# Mutating a minibinder against a rhodanese domain-containing protein

Target, a rhodanese domain-containing protein from Candidatus Thiomargarita nelsonii: MSKFCQRVVVLFLFASITACGGVKSDDLPEKQRTVLGLYLTAQEAYKLAKKGGNKIMFDVRTPAEAEKGSPRFAINVPILIREKEDNRVVFNTKFVPTIKEKLKKKGLNEQSVIIMISNEGKRSARAVNTLAKKEYQKVYNVVEGFIGWKKKNLPLSD

Starting design, an 89-residue minibinder: MTKKEKLEELLEKYAKGDREFYLKLIDILKERGVIDSEDYSVLKESVKAAPESNLVIAFVSAIDADMSEDPGKDEVFEKIYNVAKELLQ

Backbone model:
């Protein structure tokens, strides 16, 4: 195997599964791409989350955004939080521990299918990459986000 | 000074406490494609939630945190600076 073939194989691992007709990393704006290369449309995310079982969906938007409407089946775990003292927006350092707690309460674990949704797939891509750094491997980005969810008239949480 | 610090200085001097200025600026930034729908959502909610005394901190930190892994973040701060300066005239 030449050096060129090995480099192509490494790049393909980020997008290899999507090369057969799904959403591919190369078809996305860079900010929506993830190191895992696993993507869902809003419709696909709904169908997958509706099946239940070894699957869970997280809405990583702010609590204020989620309060105004959120995807059905999603649990809100914000990736960015506002500090109470000065309203500074920061990364949620409790993000990974909170995800682990929610998984445990549902009888799930790091091997479960995890679906991340944000407004337009950017914050959720960051959420996927955050979990990937902790060795999660089955984490999907909903590339159309909540905008796409609403556009398709998919069910909202009660 | 960094591009972020230049923006902070401008806003502290000329737009401290002016919530309507930040809401208008965010709308213009989206209209001109400086920010997208996801950025817009984060910035709008940050500005709406903050008391007037914290508007500069809330606005600038929201950009910084939202774009923390974006190699173009300094260019975005510069574009925001230019639009903000234009709006202040």
């Amino acid at each position: 195997m030449s050096k060129f073939c090995q480099r192509v194989v490494v790049l393909f691992l980020f997008a290899s599964i999507t090369a057969c007709g799904g959403v591919k990393s190369d078809d996305l704006p860079e900010k929506q791409r993830t190191v895992l290369g696993l993507y869902l449309t809003a419709q696909e995310a709904y169908k997958l989350a509706k099946k239940g079982g070894n699957k869970i969906m997280f809405d990583v938007r702010t609590p204020a955004e989620a309060e105004k409407g959120s995807p059905r089946f999603a649990i809100n775990v914000p990736i960015l939080i506002r500090e109470k003292e000065d309203n500074r927006v920061v990364f949620n350092t409790k993000f990974v521990p909170t995800i682990k707690e929610k998984l445990k309460k549902k009888g799930l674990n790091e091997q479960s299918v995890i679906i991340m949704i944000s407004n337009e797939g950017k914050r959720s891509a960051r959420a996927v990459n955050t979990l990937a750094k902790k060795e999660y491997q089955k984490v999907y980005n909903v590339v159309e986000g909540f905008i796409g969810w609403k556009k398709k008239n998919l069910p909202l949480s009660d | 000074m960094t591009k972020k610090e230049k923006l902070e200085e401008l806003l502290e001097k000329y737009a401290k406490g002016d919530r309507e200025f930040y809401l208008k600026l965010i709308d213009i930034l989206k209209e001109r494609g400086v920010i997208d729908s996801e950025d817009y959502s984060v910035l709008k909610e940050s500005v709406k939630a903050a008391p007037e005394s914290n508007l500069v901190i809330a606005f600038v930190s929201a950009i910084d945190a939202d774009m923390s892994e974006d190699p173009g973040k300094d260019e975005v701060f510069e574009k925001i600076y230019n639009v903000a300066k234009e709006l202040l005239q």

The site took in a target loop from Ser118 to Gly121, the basic helical residues Lys122, Arg123 and Arg126, and a largely strand-forming stretch from Leu80 to Val90. The target's Lys31, Thr62, Ala64, Glu65 and Lys68 also lined it. The binder faced this surface with helices 3 and 4 and their neighbouring loops.

All structures and binding effects described here were computed, and none was measured. Each step mutated the current lead, the best design up to that point, and was compared with it.

## 1. Asp70 to Tyr

The predicted outcome of Asp70 to Tyr was no real change in binding. This binder loop residue had formed a salt bridge with the target's Lys31, whereas tyrosine found no lasting partner. The bridge seemed dispensable, though a new one between the binder's Asp66 and the target's Lys122 may have compensated. The starting design remained the current lead.

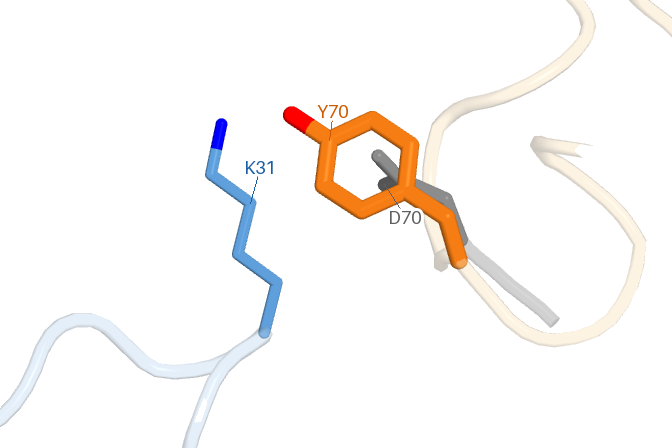
Asp70 to Tyr near Lys31, with the old side chain in gray, the new one in orange and target residues in blue. Here and below, any dashes link polar atoms that lie close in one sampled model; some don't hold up in repeat predictions, and the text doesn't count them.

## 2. Glu38 to Lys, Ser61 to Asn, Glu69 to Tyr

Modelled with the target, the variant carrying Glu38 to Lys, Ser61 to Asn and Glu69 to Tyr seemed a far weaker binder and was dropped. It could not be placed reliably, so its contacts were unknown.

Glu38, in binder helix 3, had hydrogen-bonded to the target's Ser118 and to the backbone from Glu120 to Arg123, and formed a salt bridge with Arg123. Backbone NH groups at the start of a helix suit a carboxylate, so lysine was a plausible culprit, although the other mutations could have contributed.

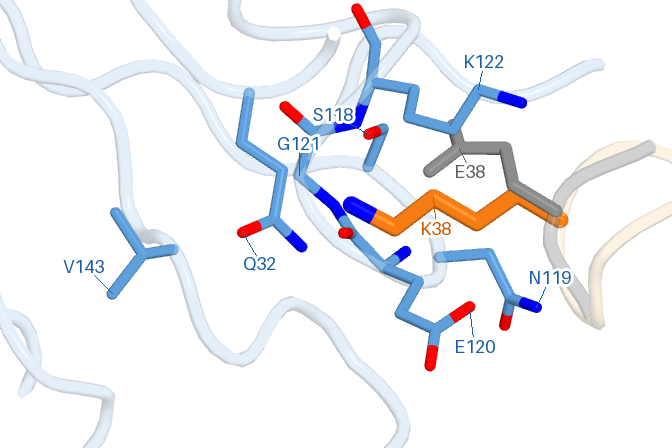
Glu38 to Lys, laid onto the earlier design's pose, near target residues including Ser118 to Lys122.

## 3. Ser37 to Asn, Glu38 to Asp, Ala50 to Leu

With Ser37 to Asn, Glu38 to Asp and Ala50 to Leu, the binder was predicted to bind far less readily. No trustworthy complex emerged, and the variant was discarded. Ser37 had made a backbone hydrogen bond with the target's Asn119, and Ala50 had rested against the target's Asn87. Aspartate kept the charge at position 38 but, being one carbon shorter, may have fallen short of the target loop.

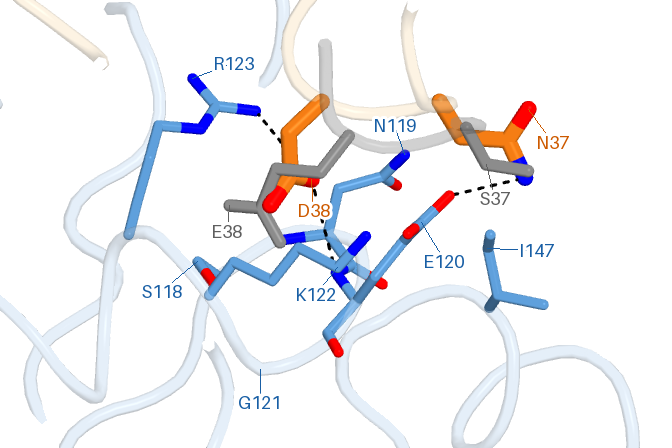
Glu38 to Asp and Ser37 to Asn beside target residues Ser118 to Arg123 and Ile147.

## 4. Asp39 to Glu, Asn54 to His, Ile57 to Thr

Adopting Asp39 to Glu, Asn54 to His and Ile57 to Thr was expected to weaken the hold on the target greatly, and the current lead stayed. Asp39 had formed a salt bridge with the target's Lys122, but glutamate only grazed the target's Lys31. His54 still met the target's Asp86 and Asn87, without the hydrogen bond to the Asp86 backbone. The smaller Thr57 kept contact with the target's Arg88 and lost Asp86. These conservative-looking swaps probably loosened two parts of the interface at once.

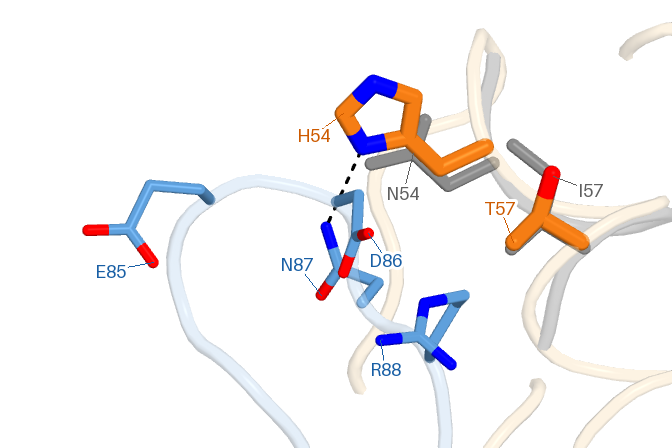
Asn54 to His and Ile57 to Thr beside target residues Glu85 to Arg88.

## 5. Glu38 to Arg, Ala50 to Phe, Ile57 to Leu

After Glu38 to Arg, Ala50 to Phe and Ile57 to Leu, the binder was predicted to hold on much more loosely than the current lead, and it was set aside. No dependable binding position was found. Arginine would bring a bulky positive group toward the target's Lys122 and Arg123, a likely mismatch, though its effect could not be separated from the other two.

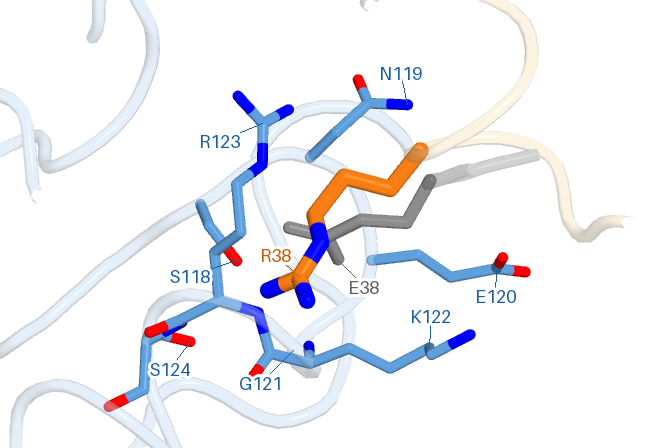
Glu38 to Arg, laid onto the earlier design's pose, beside target residues Ser118 to Ser124.

## 6. Ser61 to Met, Asp66 to Val, Glu69 to Tyr

With Ser61 to Met, Asp66 to Val and Glu69 to Tyr, computed binding got much worse, and none was kept. Ser61, in binder helix 4, had hydrogen-bonded to the backbone of the target's Val89. Methionine lay against the target's Arg88 but lost that bond, perhaps for want of a hydroxyl. Val66 stayed marginal, and Tyr69 leaned on the target's Arg126. The binder's Asn54 also lost its hydrogen bond to the target's Asn87, so the cost may have been spread along this side.

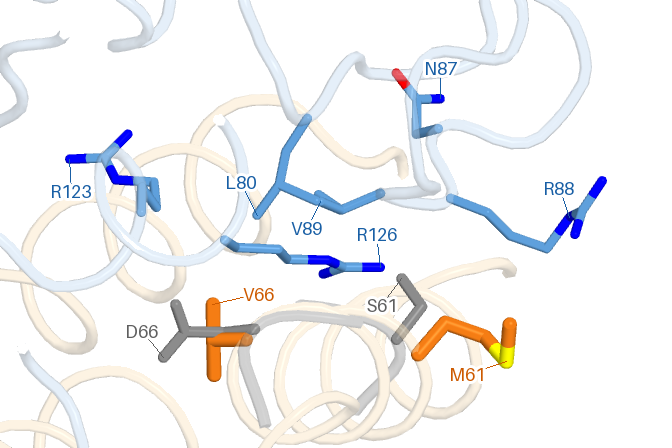
Ser61 to Met and Asp66 to Val with target residues Leu80, Asn87 to Val89, Arg123 and Arg126.

## 7. Glu38 to Gln, Glu45 to Trp, Ala58 to Leu

The predicted outcome of Glu38 to Gln, Glu45 to Trp and Ala58 to Leu was a large loss of binding. The variant had no credible placement and went no further. Glutamine kept the length of Glu38 without its charge, tryptophan could not replace the salt bridge from Glu45 to the target's Lys68, and leucine added bulk near the target's Asn87 and Val89. Any of these could have mattered.

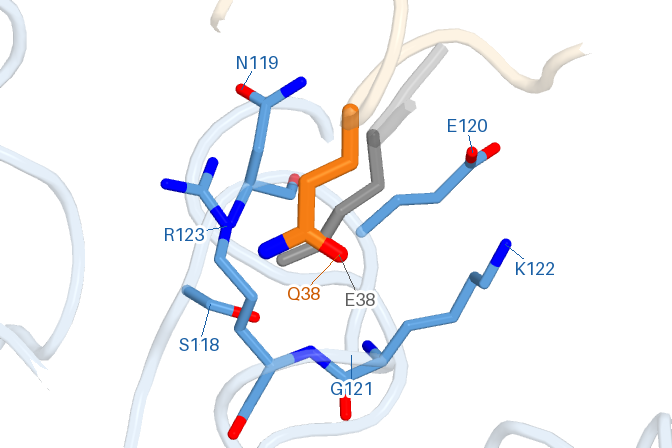
Glu38 to Gln, laid onto the earlier design's pose, beside target residues Ser118 to Arg123.

## 8. Glu38 to His

The Glu38 to His variant appeared, in the model, to be a far weaker binder and was rejected. Its position on the target was uncertain too, but this time only one residue had changed. Replacing Glu38 was thus enough to undo the predicted complex, presumably because a mostly neutral ring cannot reproduce a carboxylate's hydrogen bonds and its pairing with the target's Arg123.

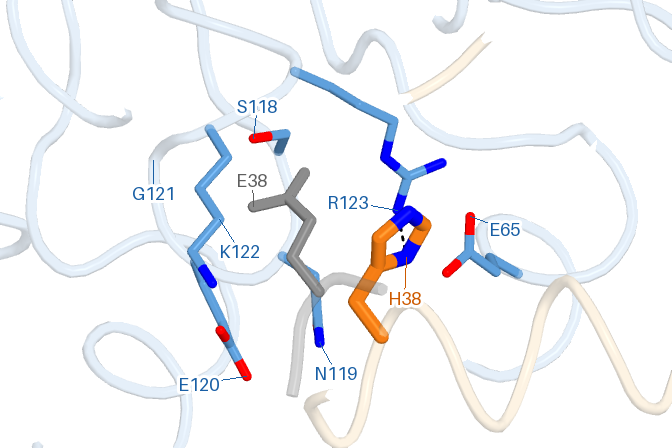
Glu38 to His with target residues Glu65 and Ser118 to Arg123.

## 9. Ser37 to Asn, Glu38 to Arg, Ser61 to Glu

Carrying Ser37 to Asn, Glu38 to Arg and Ser61 to Glu, the binder was expected to engage the target much less readily. No convincing complex formed, and the starting design stayed. Given step 8, losing Glu38 could account for this, leaving little to learn about positions 37 and 61.

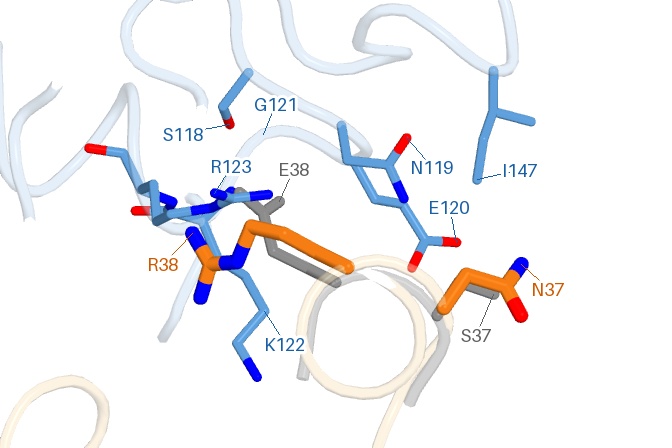
Glu38 to Arg and Ser37 to Asn, laid onto the earlier design's pose, near target residues Ser118 to Arg123 and Ile147.

## 10. Glu45 to Asp

Adopting Glu45 to Asp was predicted to tighten the hold on the target, and this variant became the current lead. In binder helix 3, the shorter acid exchanged a salt bridge with the target's Lys68 for a hydrogen bond to the target's Thr62. The binder's Ser37 also gained a hydrogen bond to the target's Glu120. A short polar contact may have seated the helix better than a bridge between two long, flexible side chains.

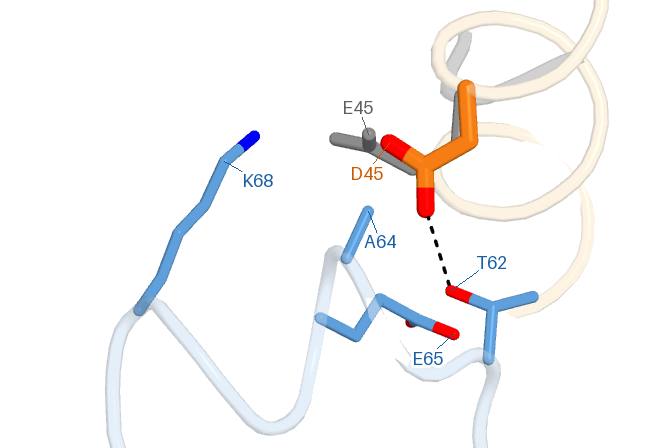
Glu45 to Asp with target residues Thr62, Ala64, Glu65 and Lys68.

## 11. Asp70 to Tyr

After Asp70 to Tyr, now alongside Asp45, the modelled hold was about as tight as the current lead's, and the mutation was not kept. Tyrosine rested against the target's Lys31 in place of the salt bridge, and the binder's Ser41 gained a hydrogen bond to the target's Asn119. As in step 1, position 70 did not seem to need its charge.

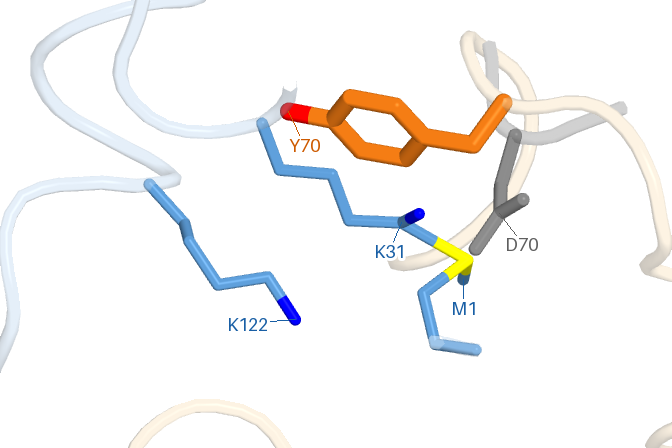
Asp70 to Tyr with target residues Met1, Lys31 and Lys122.

## 12. Ala50 to Ser, Pro51 to Glu, Asp66 to Ile

With Ala50 to Ser, Pro51 to Glu and Asp66 to Ile, predicted binding stayed about where it was, as did the current lead. Ser50 still touched the target's Asn87, and Glu51 added a backbone hydrogen bond to it, perhaps because proline's replacement supplied an NH. Ile66 remained peripheral. The binder's Asn54 lost its bond to the target's Asp86 backbone, so gains and losses may have cancelled.

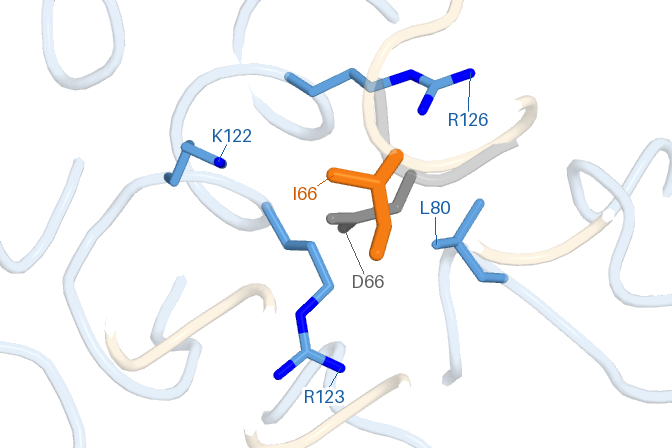
Asp66 to Ile with target residues Leu80, Lys122, Arg123 and Arg126.

## 13. Glu38 to Val, Ser46 to Thr, Glu69 to Arg

The computed outcome of Glu38 to Val, Ser46 to Thr and Glu69 to Arg was a steep drop in binding, and the variant was discarded. Valine lost the whole polar network of Glu38 and merely brushed the target's Lys122. Position 69 exchanged a salt bridge with the target's Arg126 for an unfavorable approach to the target's Lys133. Thr46 gained contact with the target's Val89, apparently too little to offset removing two acids from a basic patch.

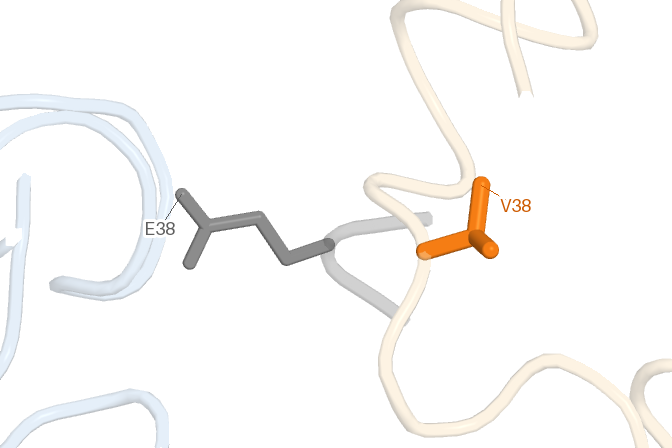
Glu38 to Val, with the old binder laid onto the new pose and no target residue near enough to draw.

## 14. Val42 to Ile, Ala49 to Glu, Pro51 to Ser

The variant with Val42 to Ile, Ala49 to Glu and Pro51 to Ser was modelled as a weaker binder and was not kept. Position 42 moved its contact from the target's Arg123 to Leu80. Glu49 retained the target's Arg82 and reached Ala64, while Ser51 made a backbone hydrogen bond with the target's Asn87. The binder's Ser37 lost its bond to the target's Glu120. Larger side chains may have nudged helix 3, but the contacts offered no clear cause.

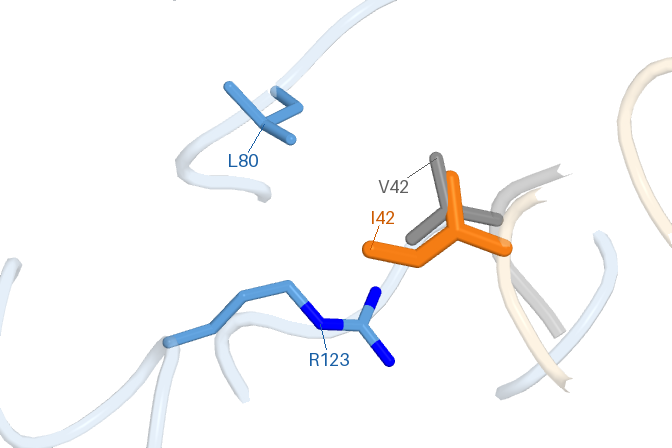
Val42 to Ile with target residues Leu80 and Arg123.

## 15. Ser37 to Ala, Asp66 to Gly, Ser68 to Ala

With Ser37 to Ala, Asp66 to Gly and Ser68 to Ala, the binder was predicted to bind more readily, and it became the current lead. Ala37 gave up the hydrogen bond to the target's Glu120 and made a backbone one with Asn119. Gly66 stayed marginal, and Ala68 lost serine's bond to the target's Arg126. Elsewhere, the binder's Glu38 gained a bond to the target's Asn119 backbone, and its Asp36 paired with the target's Lys31. Smaller side chains may have let these acids settle better, though no single mutation could be credited.

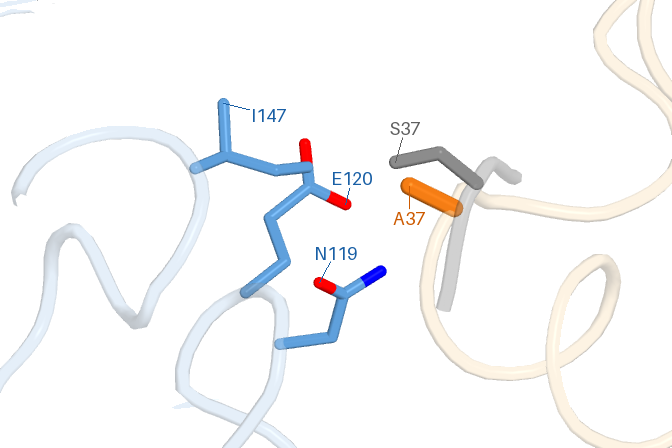
Ser37 to Ala with target residues Asn119, Glu120 and Ile147.

## 16. Ala37 to Ser, Ser41 to Gly, Pro51 to Lys

Adopting Ala37 to Ser, Ser41 to Gly and Pro51 to Lys was expected to give a tighter hold, and all three passed into the current lead. The restored Ser37 kept the backbone bond and added hydrogen bonds to the target's Asn119 and Glu120. Gly41 gave up a bond to the target's Glu65, while the binder's Val42 gained contact with the target's Leu80. Lys51 made a backbone bond to the target's Asn87, but so had Glu51 and Ser51 in variants that did not improve, so that bond alone was an unlikely explanation.

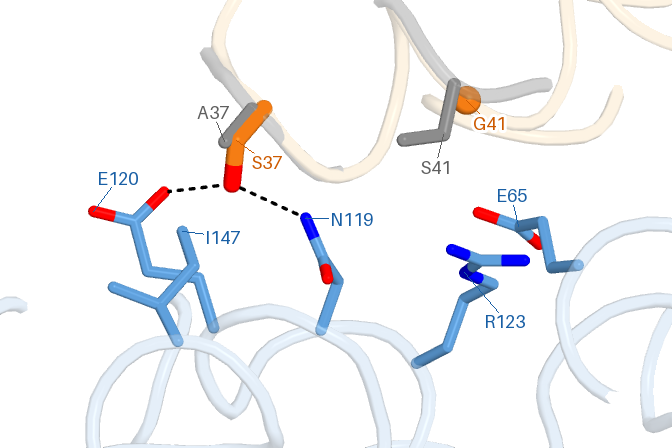
Ala37 to Ser and Ser41 to Gly with target residues Glu65, Asn119, Glu120, Arg123 and Ile147.

## 17. Glu38 to Gln, Lys51 to Ser, Glu69 to Asp

After Glu38 to Gln, Lys51 to Ser and Glu69 to Asp, the predicted hold was far looser than the current lead's, and the variant was dropped. Gln38 still touched the target's Lys122 and Arg123 but made none of glutamate's hydrogen bonds or its salt bridge. The shorter Asp69 lost the bridge to the target's Arg126, and the binder's Asp39 lost its bridge to Lys122. Ser51 kept its backbone bond, pointing to positions 38 and 69 as the likelier causes.

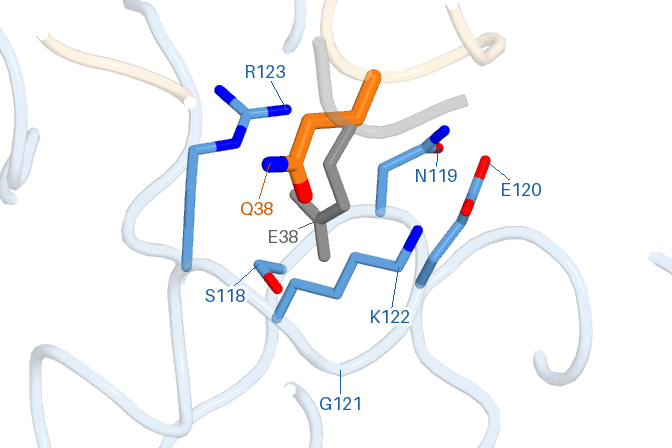
Glu38 to Gln beside target residues Ser118 to Arg123.

## The final design

The step 16 design was the best overall, with a confidently modelled interface and far better predicted binding than the start. It carried Ser41 to Gly, Glu45 to Asp, Pro51 to Lys, Asp66 to Gly and Ser68 to Ala.

Final sequence: MTKKEKLEELLEKYAKGDREFYLKLIDILKERGVIDSEDYGVLKDSVKAAKESNLVIAFVSAIDAGMAEDPGKDEVFEKIYNVAKELLQ

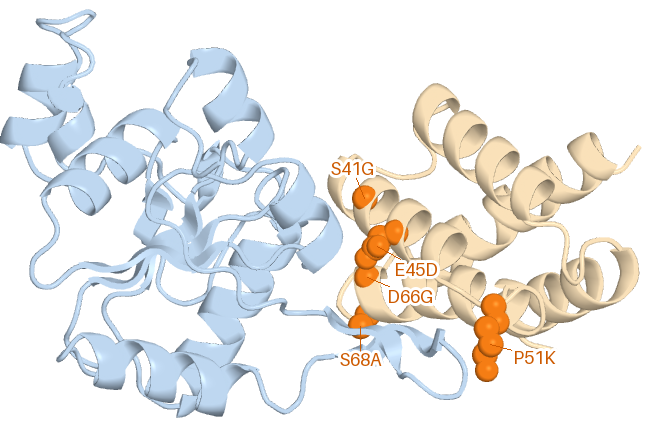
The whole final complex, with the target in pale blue, the binder in pale orange and the side chains that differ from the start as orange spheres.

## What the target wants

Above all, the predictions favored glutamate at binder position 38, with the charge and reach to engage the target's Ser118 loop and Arg123. Every variant lacking it fared far worse, though only histidine was tested alone. The favored design surrounded it with Asp36, Asp39 and Glu69, pairing with the target's Lys31, Lys122 and Arg126. At position 45, aspartate reaching the target's Thr62 was preferred to glutamate.

Along the target's Leu80 to Val89 stretch, the final model used the binder's Val42, Ala49, Ala50, Ile57, Ala62 and Ala65 for nonpolar contact, and Asn54 and Ser61 for hydrogen bonds. Small residues at binder positions 37, 41, 66 and 68 accompanied predicted gains, while position 70 tolerated tyrosine.

The predictions argued most firmly against replacing Glu38. Less certainly, because the mutations came in groups, they argued against facing the basic patch with positive charge, enlarging Val42, Ala49 or Ser61, and disturbing the hydrogen bonds to the target's strand.